The target is a nucleotidyltransferase domain-containing protein from Methanoculleus.

Target sequence: MDLLAAGVPLPEWARGIGIYGSYAEGANTAGSDLDLRVLVDEYTPDLEVHAARVGRRAGAVVGTEANLLILTPERLSDLKETDQPFYISLVRSSLTLGGAPIDNA

Starting binder: SPEAAEYYRLQKKRFNALYNYIIKKKKNRNGDDDDDAEIARLKNILQQPYILMAFLTDDDDDVAELARLIREVRQ

Predicted starting complex, target first:
Amino acid sequence: MDLLAAGVPLPEWARGIGIYGSYAEGANTAGSDLDLRVLVDEYTPDLEVHAARVGRRAGAVVGTEANLLILTPERLSDLKETDQPFYISLVRSSLTLGGAPIDNA
Amino acid sequence: SPEAAEYYRLQKKRFNALYNYIIKKKKNRNGDDDDDAEIARLKNILQQPYILMAFLTDDDDDVAELARLIREVRQ
């Protein structure tokens, strides 16, 4: 069910929003953390406030701890070169909830 | 924005309908393995839109309502 990915009116600061890891793969258990990611054009300190709020709210909705990864195109490129195992895992397990995906060809 | 608020409201209606469908399926379960697998699949899919709505809302009352609904589905 991909009803959320197309046409989602995201807030101005977010290019794409998604999940990865066990929740994205449907392998989550009661103890699983919720792994969130947000794609932005460039990092700003204000983003930490937005990310913390979104993380708390998503965690409260799901009833677990949430971790939010802020991604820029620059950070994605950097991860691909410097931590390829994590980059591959991130992209492979990723599910876009709205906006741009992180593995766009 | 007005477009985002309208989108959120429409998605909330659709998600609540899915929630009610899942609850009805749980109450009417007849032990059929296909029904159990369908319920599990629907539970997993339901989490995704609720997570997205947590991104879209600025209202903590909405967060509490979404959390209540997802706990109900899990029981």

All structures and binding effects described here come from a prediction model, and none was measured in a laboratory.

What does A4I/I23K do to the binder's first helix, where A4 rests against target P9 and I23 has no steady partner? The pair is predicted to be neutral, so the starting design remains the running best. I4 still meets P9, and K23 stays off the target. Binder L56 picks up target L10 while binder R74 loses its packing against target V62, changes that may offset each other.

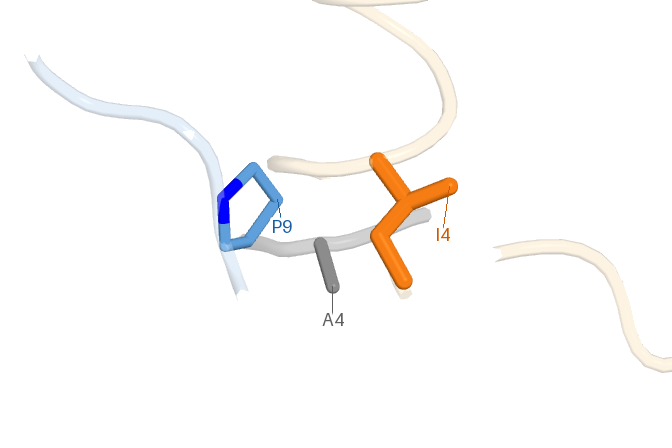
A4I beside target P9, with the old side chain in gray, the new one in orange and target residues in blue. Dashes in these pictures mark polar contacts in a single prediction; only those that persist from model to model count as bonds in the text.

How does K43I/I70M fare, given that K43 in helix 2 has no lasting target contact and I70 in helix 3 only grazes target V61? Predicted affinity is much higher, and this becomes the running best. M70 settles against V61, and binder F55 and L56 both gain target L10, though L52 and A67 each lose a contact. Methionine's long, flexible side chain plausibly reaches V61 better than branched isoleucine. I43 stays off the target, but its contribution cannot be separated from that of M70.

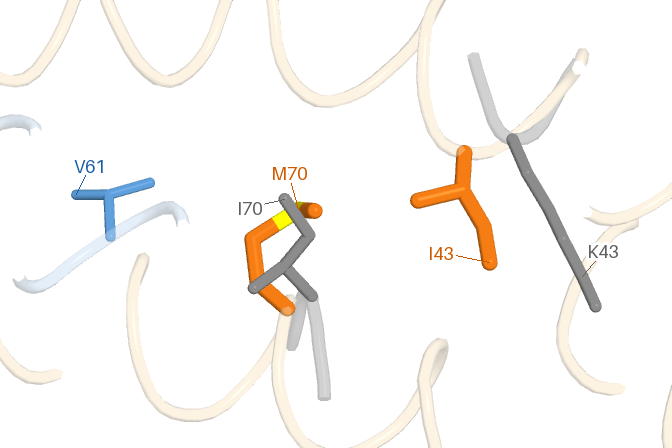
I70M and K43I, shown with target V61.

Does Q11N/I23K matter, when neither helix 1 residue steadily touches the target? Predicted affinity is about the same, and the mutations are dropped. Neither new side chain finds a partner, which may explain the tolerance. Added contacts from binder R14 and F15 to target L3, and from binder I51 to target I19, bring no evident gain.

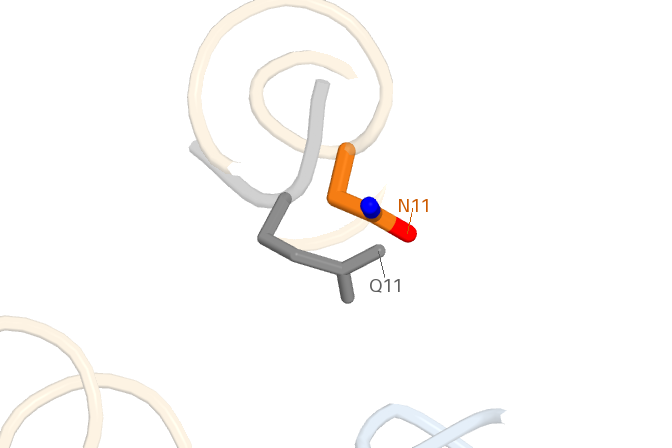
Q11N, with no target residue near enough to be drawn.

What about Y50R/L52Y in helix 2, where Y50 brushes target V61 and L52 lies against target V8 and L97? This design is expected to be a much weaker binder than the running best. The model cannot place it confidently, so there are no new contacts to read. Tyrosine may be too bulky for the leucine's site, or arginine may suit the surroundings poorly.

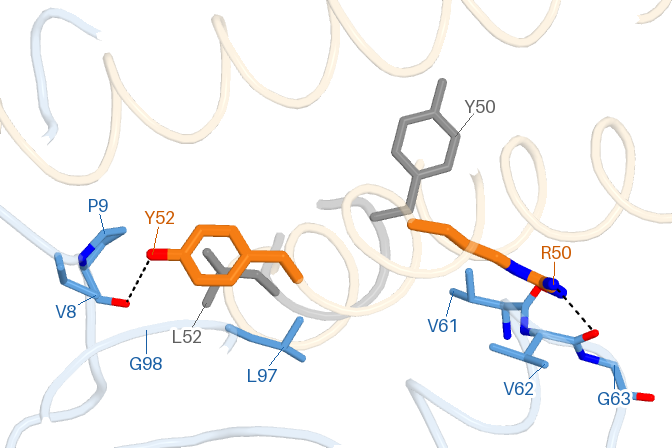
L52Y and Y50R near target V8, P9, V61, V62 and L97.

What happens with L52T/L56Y, which replaces that same leucine and a helix 2 neighbor touching target V8, P9 and L10? The pair is predicted to be strongly deleterious, and again no reliable binding arrangement emerges. Both leucines cover nonpolar surface, which a small polar threonine and a large tyrosine probably match less well.

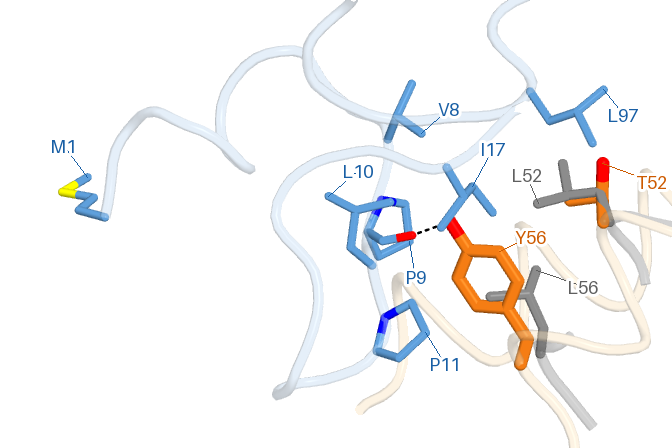
L56Y and L52T among target residues including V8, P9, L10 and L97.

The next round tries N44T/V63L: what follows when N44 in helix 2 skims target G26 and N28, and V63 in helix 3 leans on target R57? Predicted affinity is far lower. T44 lightly touches target Y23, and L63 keeps R57, but binder D58 loses its backbone hydrogen bond to R57 and binder L56 leaves target P9. The larger leucine might nudge the loop holding D58, though these modest changes hardly explain so large a drop.

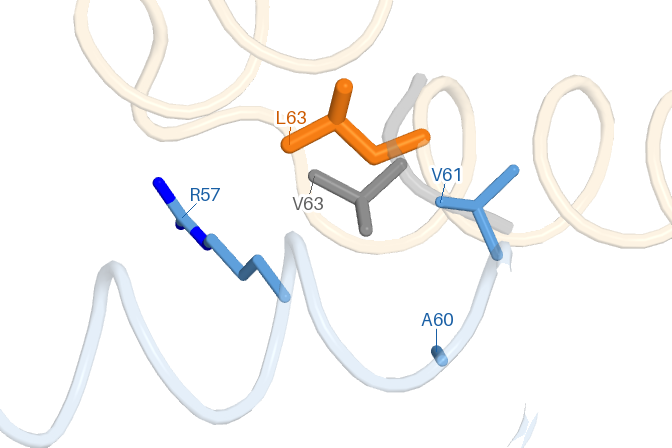
V63L with target R57, A60 and V61.

How does helix 2 respond to Q48F/Y50N, with Q48 lying against target L95 and L97 and Y50 at the edge of target V61? A much weaker binder is expected. F48 keeps both leucines and adds target I19, N50 still grazes V61, and binder L56 loses target P9. The contacts offer little explanation. Both rounds that replace Y50 fare badly, so it may matter, but it never changes alone.

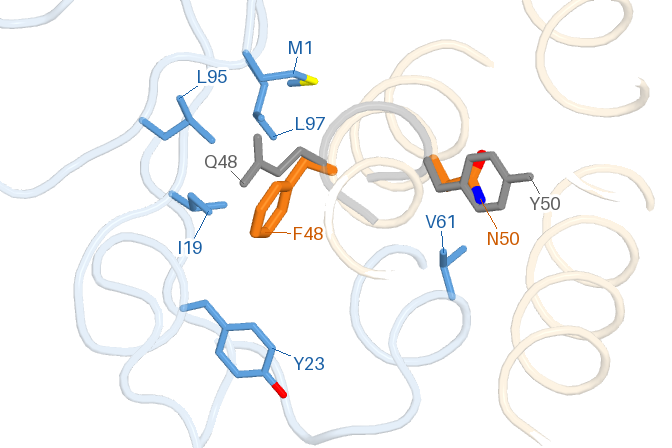
Q48F and Y50N near target I19, V61, L95 and L97.

What comes of L52I/L66D, where L52 meets target V8 and L97, and L66 in helix 3 covers target V61? The combination is predicted to be highly deleterious. I52 retains its partners and adds target I17, whereas D66 only brushes V61. Binder F55 loses target L10 and W13, and binder Q47 shifts from target Y23 to V62. A charged aspartate is probably a poor cover for valine, and the branched isoleucine may also unsettle F55.

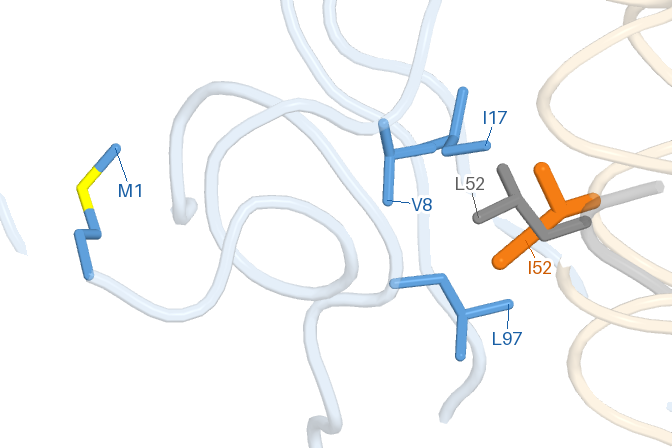
L52I with target M1, V8, I17 and L97.

What does A4L/A67N do at two lightly engaged alanines, A4 near target P9 and A67 in helix 3 near target A60 and V61? Predicted affinity is much lower, and the model finds no dependable placement. Since position 4 has already accepted isoleucine, suspicion leans toward the larger, polar N67, although leucine at position 4 is not cleared.

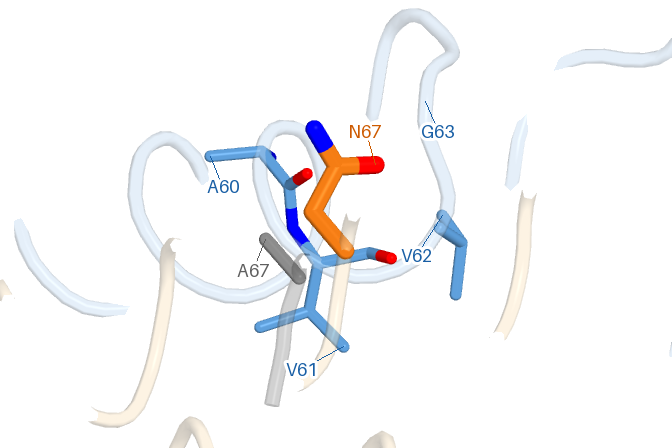
A67N beside target A60, V61, V62 and G63.

And F55G/A67R, which changes that helix 3 alanine along with the helix 2 ring nestled among target L10, P11, W13, I17 and V54? The design is expected to be a far weaker binder, and its position on the target is uncertain. Glycine would leave the hydrophobic pocket empty and tends to destabilize helices, while arginine may crowd position 67.

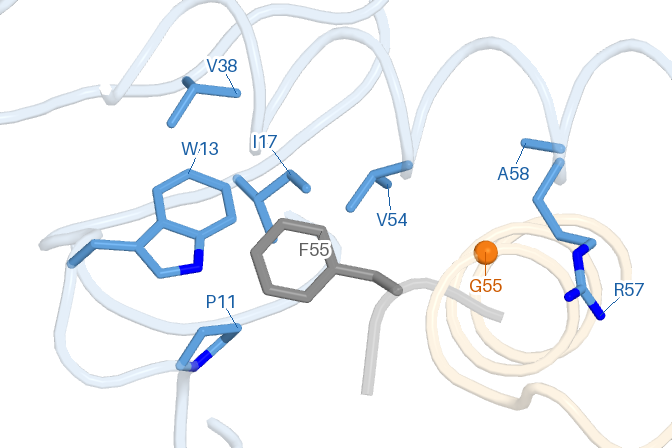
F55G amid target residues including P11, W13, I17 and V54.

How does F55L/L56E compare, altering the same ring and the leucine lying along target V8, P9 and L10? Predicted affinity is lower than for the running best. L55 holds only target I17 and V54, E56 keeps only P9, and binder D58 loses its hydrogen bond to target R57. Stripping nonpolar cover from the target's V8 to W13 loop and placing a charge there is a likely cause.

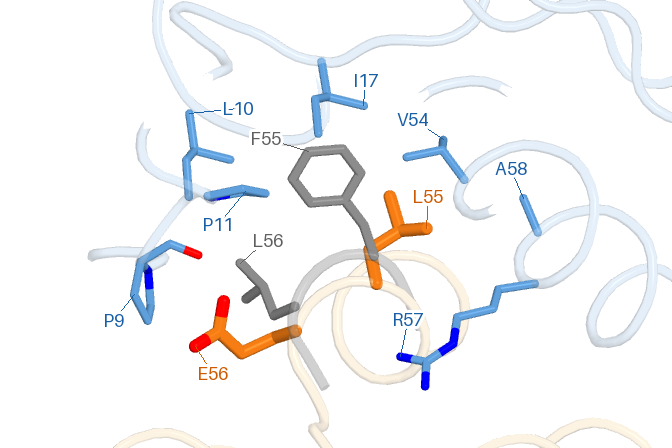
F55L and L56E with target residues including P9, L10, I17 and V54.

What is the effect of T57W/A67L, where loop residue T57 makes a backbone hydrogen bond to target R57, and A67 skims target A60 and V61? It is predicted to be severely deleterious. W57 keeps the bond and presses against R57 and V61, and L67 sits more fully on A60 and V61. However, binder Q48 and L52 lose target L95 and L97, respectively. Added bulk on one side may lever the binder away from the other.

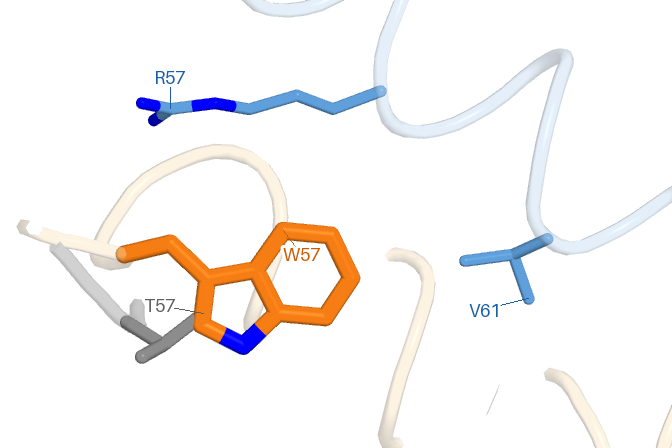
T57W next to target R57 and V61.

What happens to helix 2 with P49L/L52V, given that P49 has no steady partner and L52 spans target V8 and L97? A much weaker binder is predicted. L49 gains target L4, but V52 loses V8, and binder I51, D58 and L66 lose target V62, R57 and V61, respectively. Valine may be too short, and removing proline may reshape the helix. Every replacement of L52 fares badly, though always alongside another mutation.

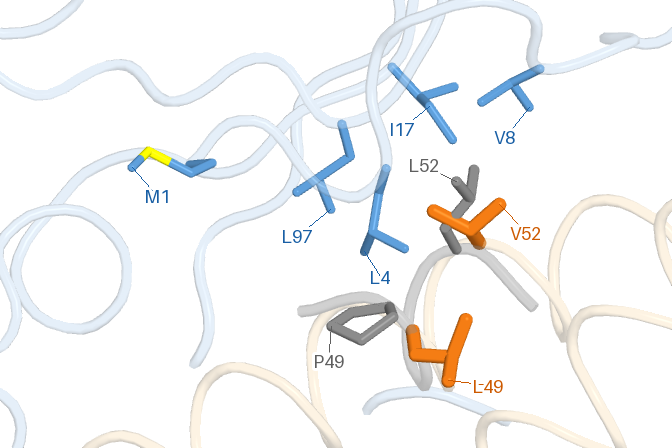
L52V and P49L near target L4, V8, I17 and L97.

How about F55M/D58E, which changes the ring in the pocket by target W13 and the loop aspartate whose backbone hydrogen bond goes to target R57? The pair is predicted to be neutral and is not kept. M55 trades target L10, P11 and W13 for L36 and A58 while retaining I17 and V54, and E58 only brushes target R53 and R57. Flexible methionine seems to find another way to fill the pocket, so an aromatic ring may not be essential.

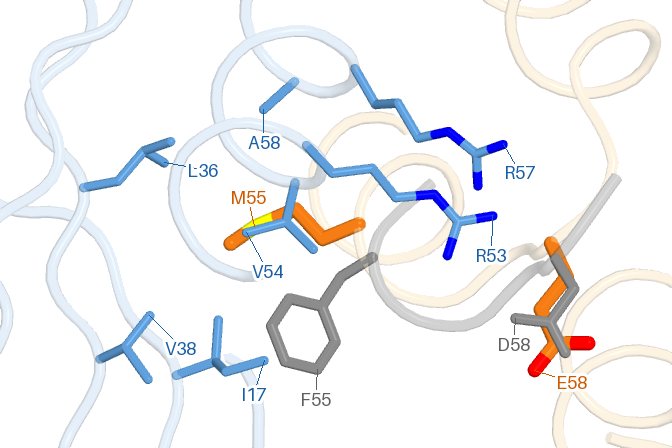
F55M and D58E with target residues including I17, L36, V54 and R57.

What does E3D/I51F bring, with E3 in helix 1 against target P9 and I51 in helix 2 among target L34, V62 and L97? Predicted affinity is sharply lower. The shorter D3 hardly reaches P9, and F51 gains target I19 and Y23 but loses L97. Binder F55 also leaves target L10 and P11, suggesting that the larger residue at 51 shifts the helix.

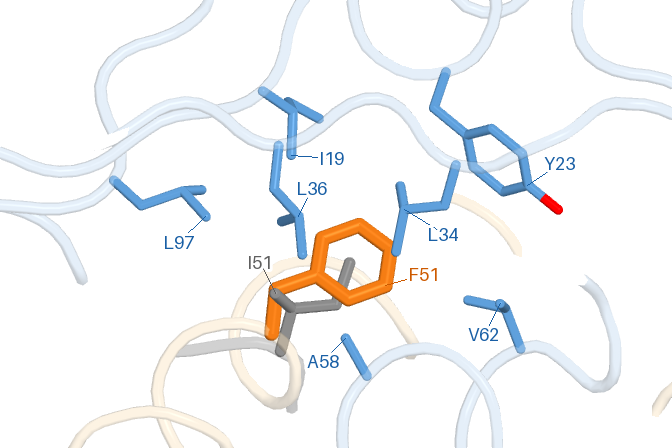
I51F among target residues including I19, Y23, L34, V62 and L97.

What results from A4I/R74Q, where A4 grazes target P9 and R74 in helix 3 donates a hydrogen bond to the backbone of target V62? This is expected to be a stronger binder and becomes the running best. I4 covers target P9, L10 and P11, although binder L56 loses V8 and P9. Q74 keeps the hydrogen bond, and binder R71 now bonds to the backbone of target A60, V61 and V62. Because A4I was neutral with I23K on the starting design, the gain may depend on Q74 or the mutations kept earlier.

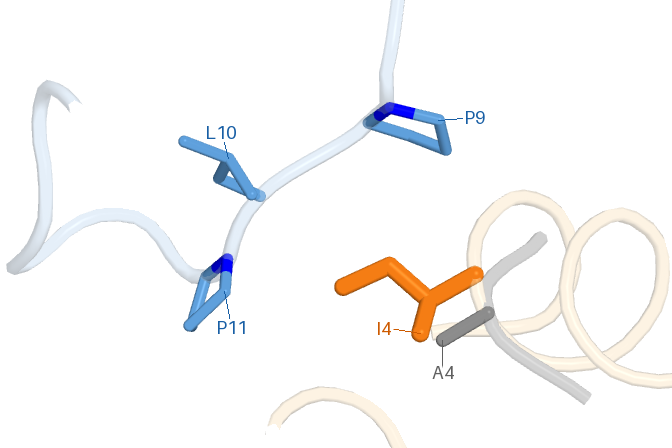
A4I against target P9, L10 and P11.

That design is the best overall. It carries A4I/K43I/I70M/R74Q, and its predicted affinity is far higher than the starting design's, with a confidently modelled interface.

Final binder: SPEIAEYYRLQKKRFNALYNYIIKKKKNRNGDDDDDAEIARLINILQQPYILMAFLTDDDDDVAELARLMREVQQ

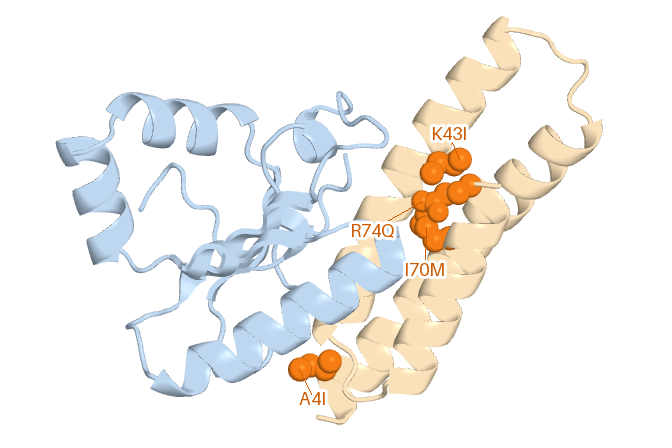
The whole final complex, with the target pale blue, the binder pale orange and the side chains that differ from the start as orange spheres.

The predictions favor a closely fitted hydrophobic core on binder helix 2: isoleucine at 51 against target L34, V62 and L97, leucines at 52 and 56 by target V8 and L10, and phenylalanine or perhaps methionine at 55 against target I17 and V54. Binder I4 and Y7 cover the target loop around P9, while Q47 and Q48 lie against target Y23 and L95.

On the other flank, the favored design covers target V61 with nonpolar L66 and M70 and offers the nearby backbone hydrogen bond donors at 71 and 74. Target R57 receives backbone hydrogen bonds from binder A54, T57 and D58, and a salt bridge from D60.

Since mutations came in pairs, the cautions are inferences. The predictions disfavor charge at binder positions 56 and 66, emptying position 55, replacing Y50 or L52, and adding bulk at 48, 51, 57, 63 or 67, even where that bulk makes new contacts.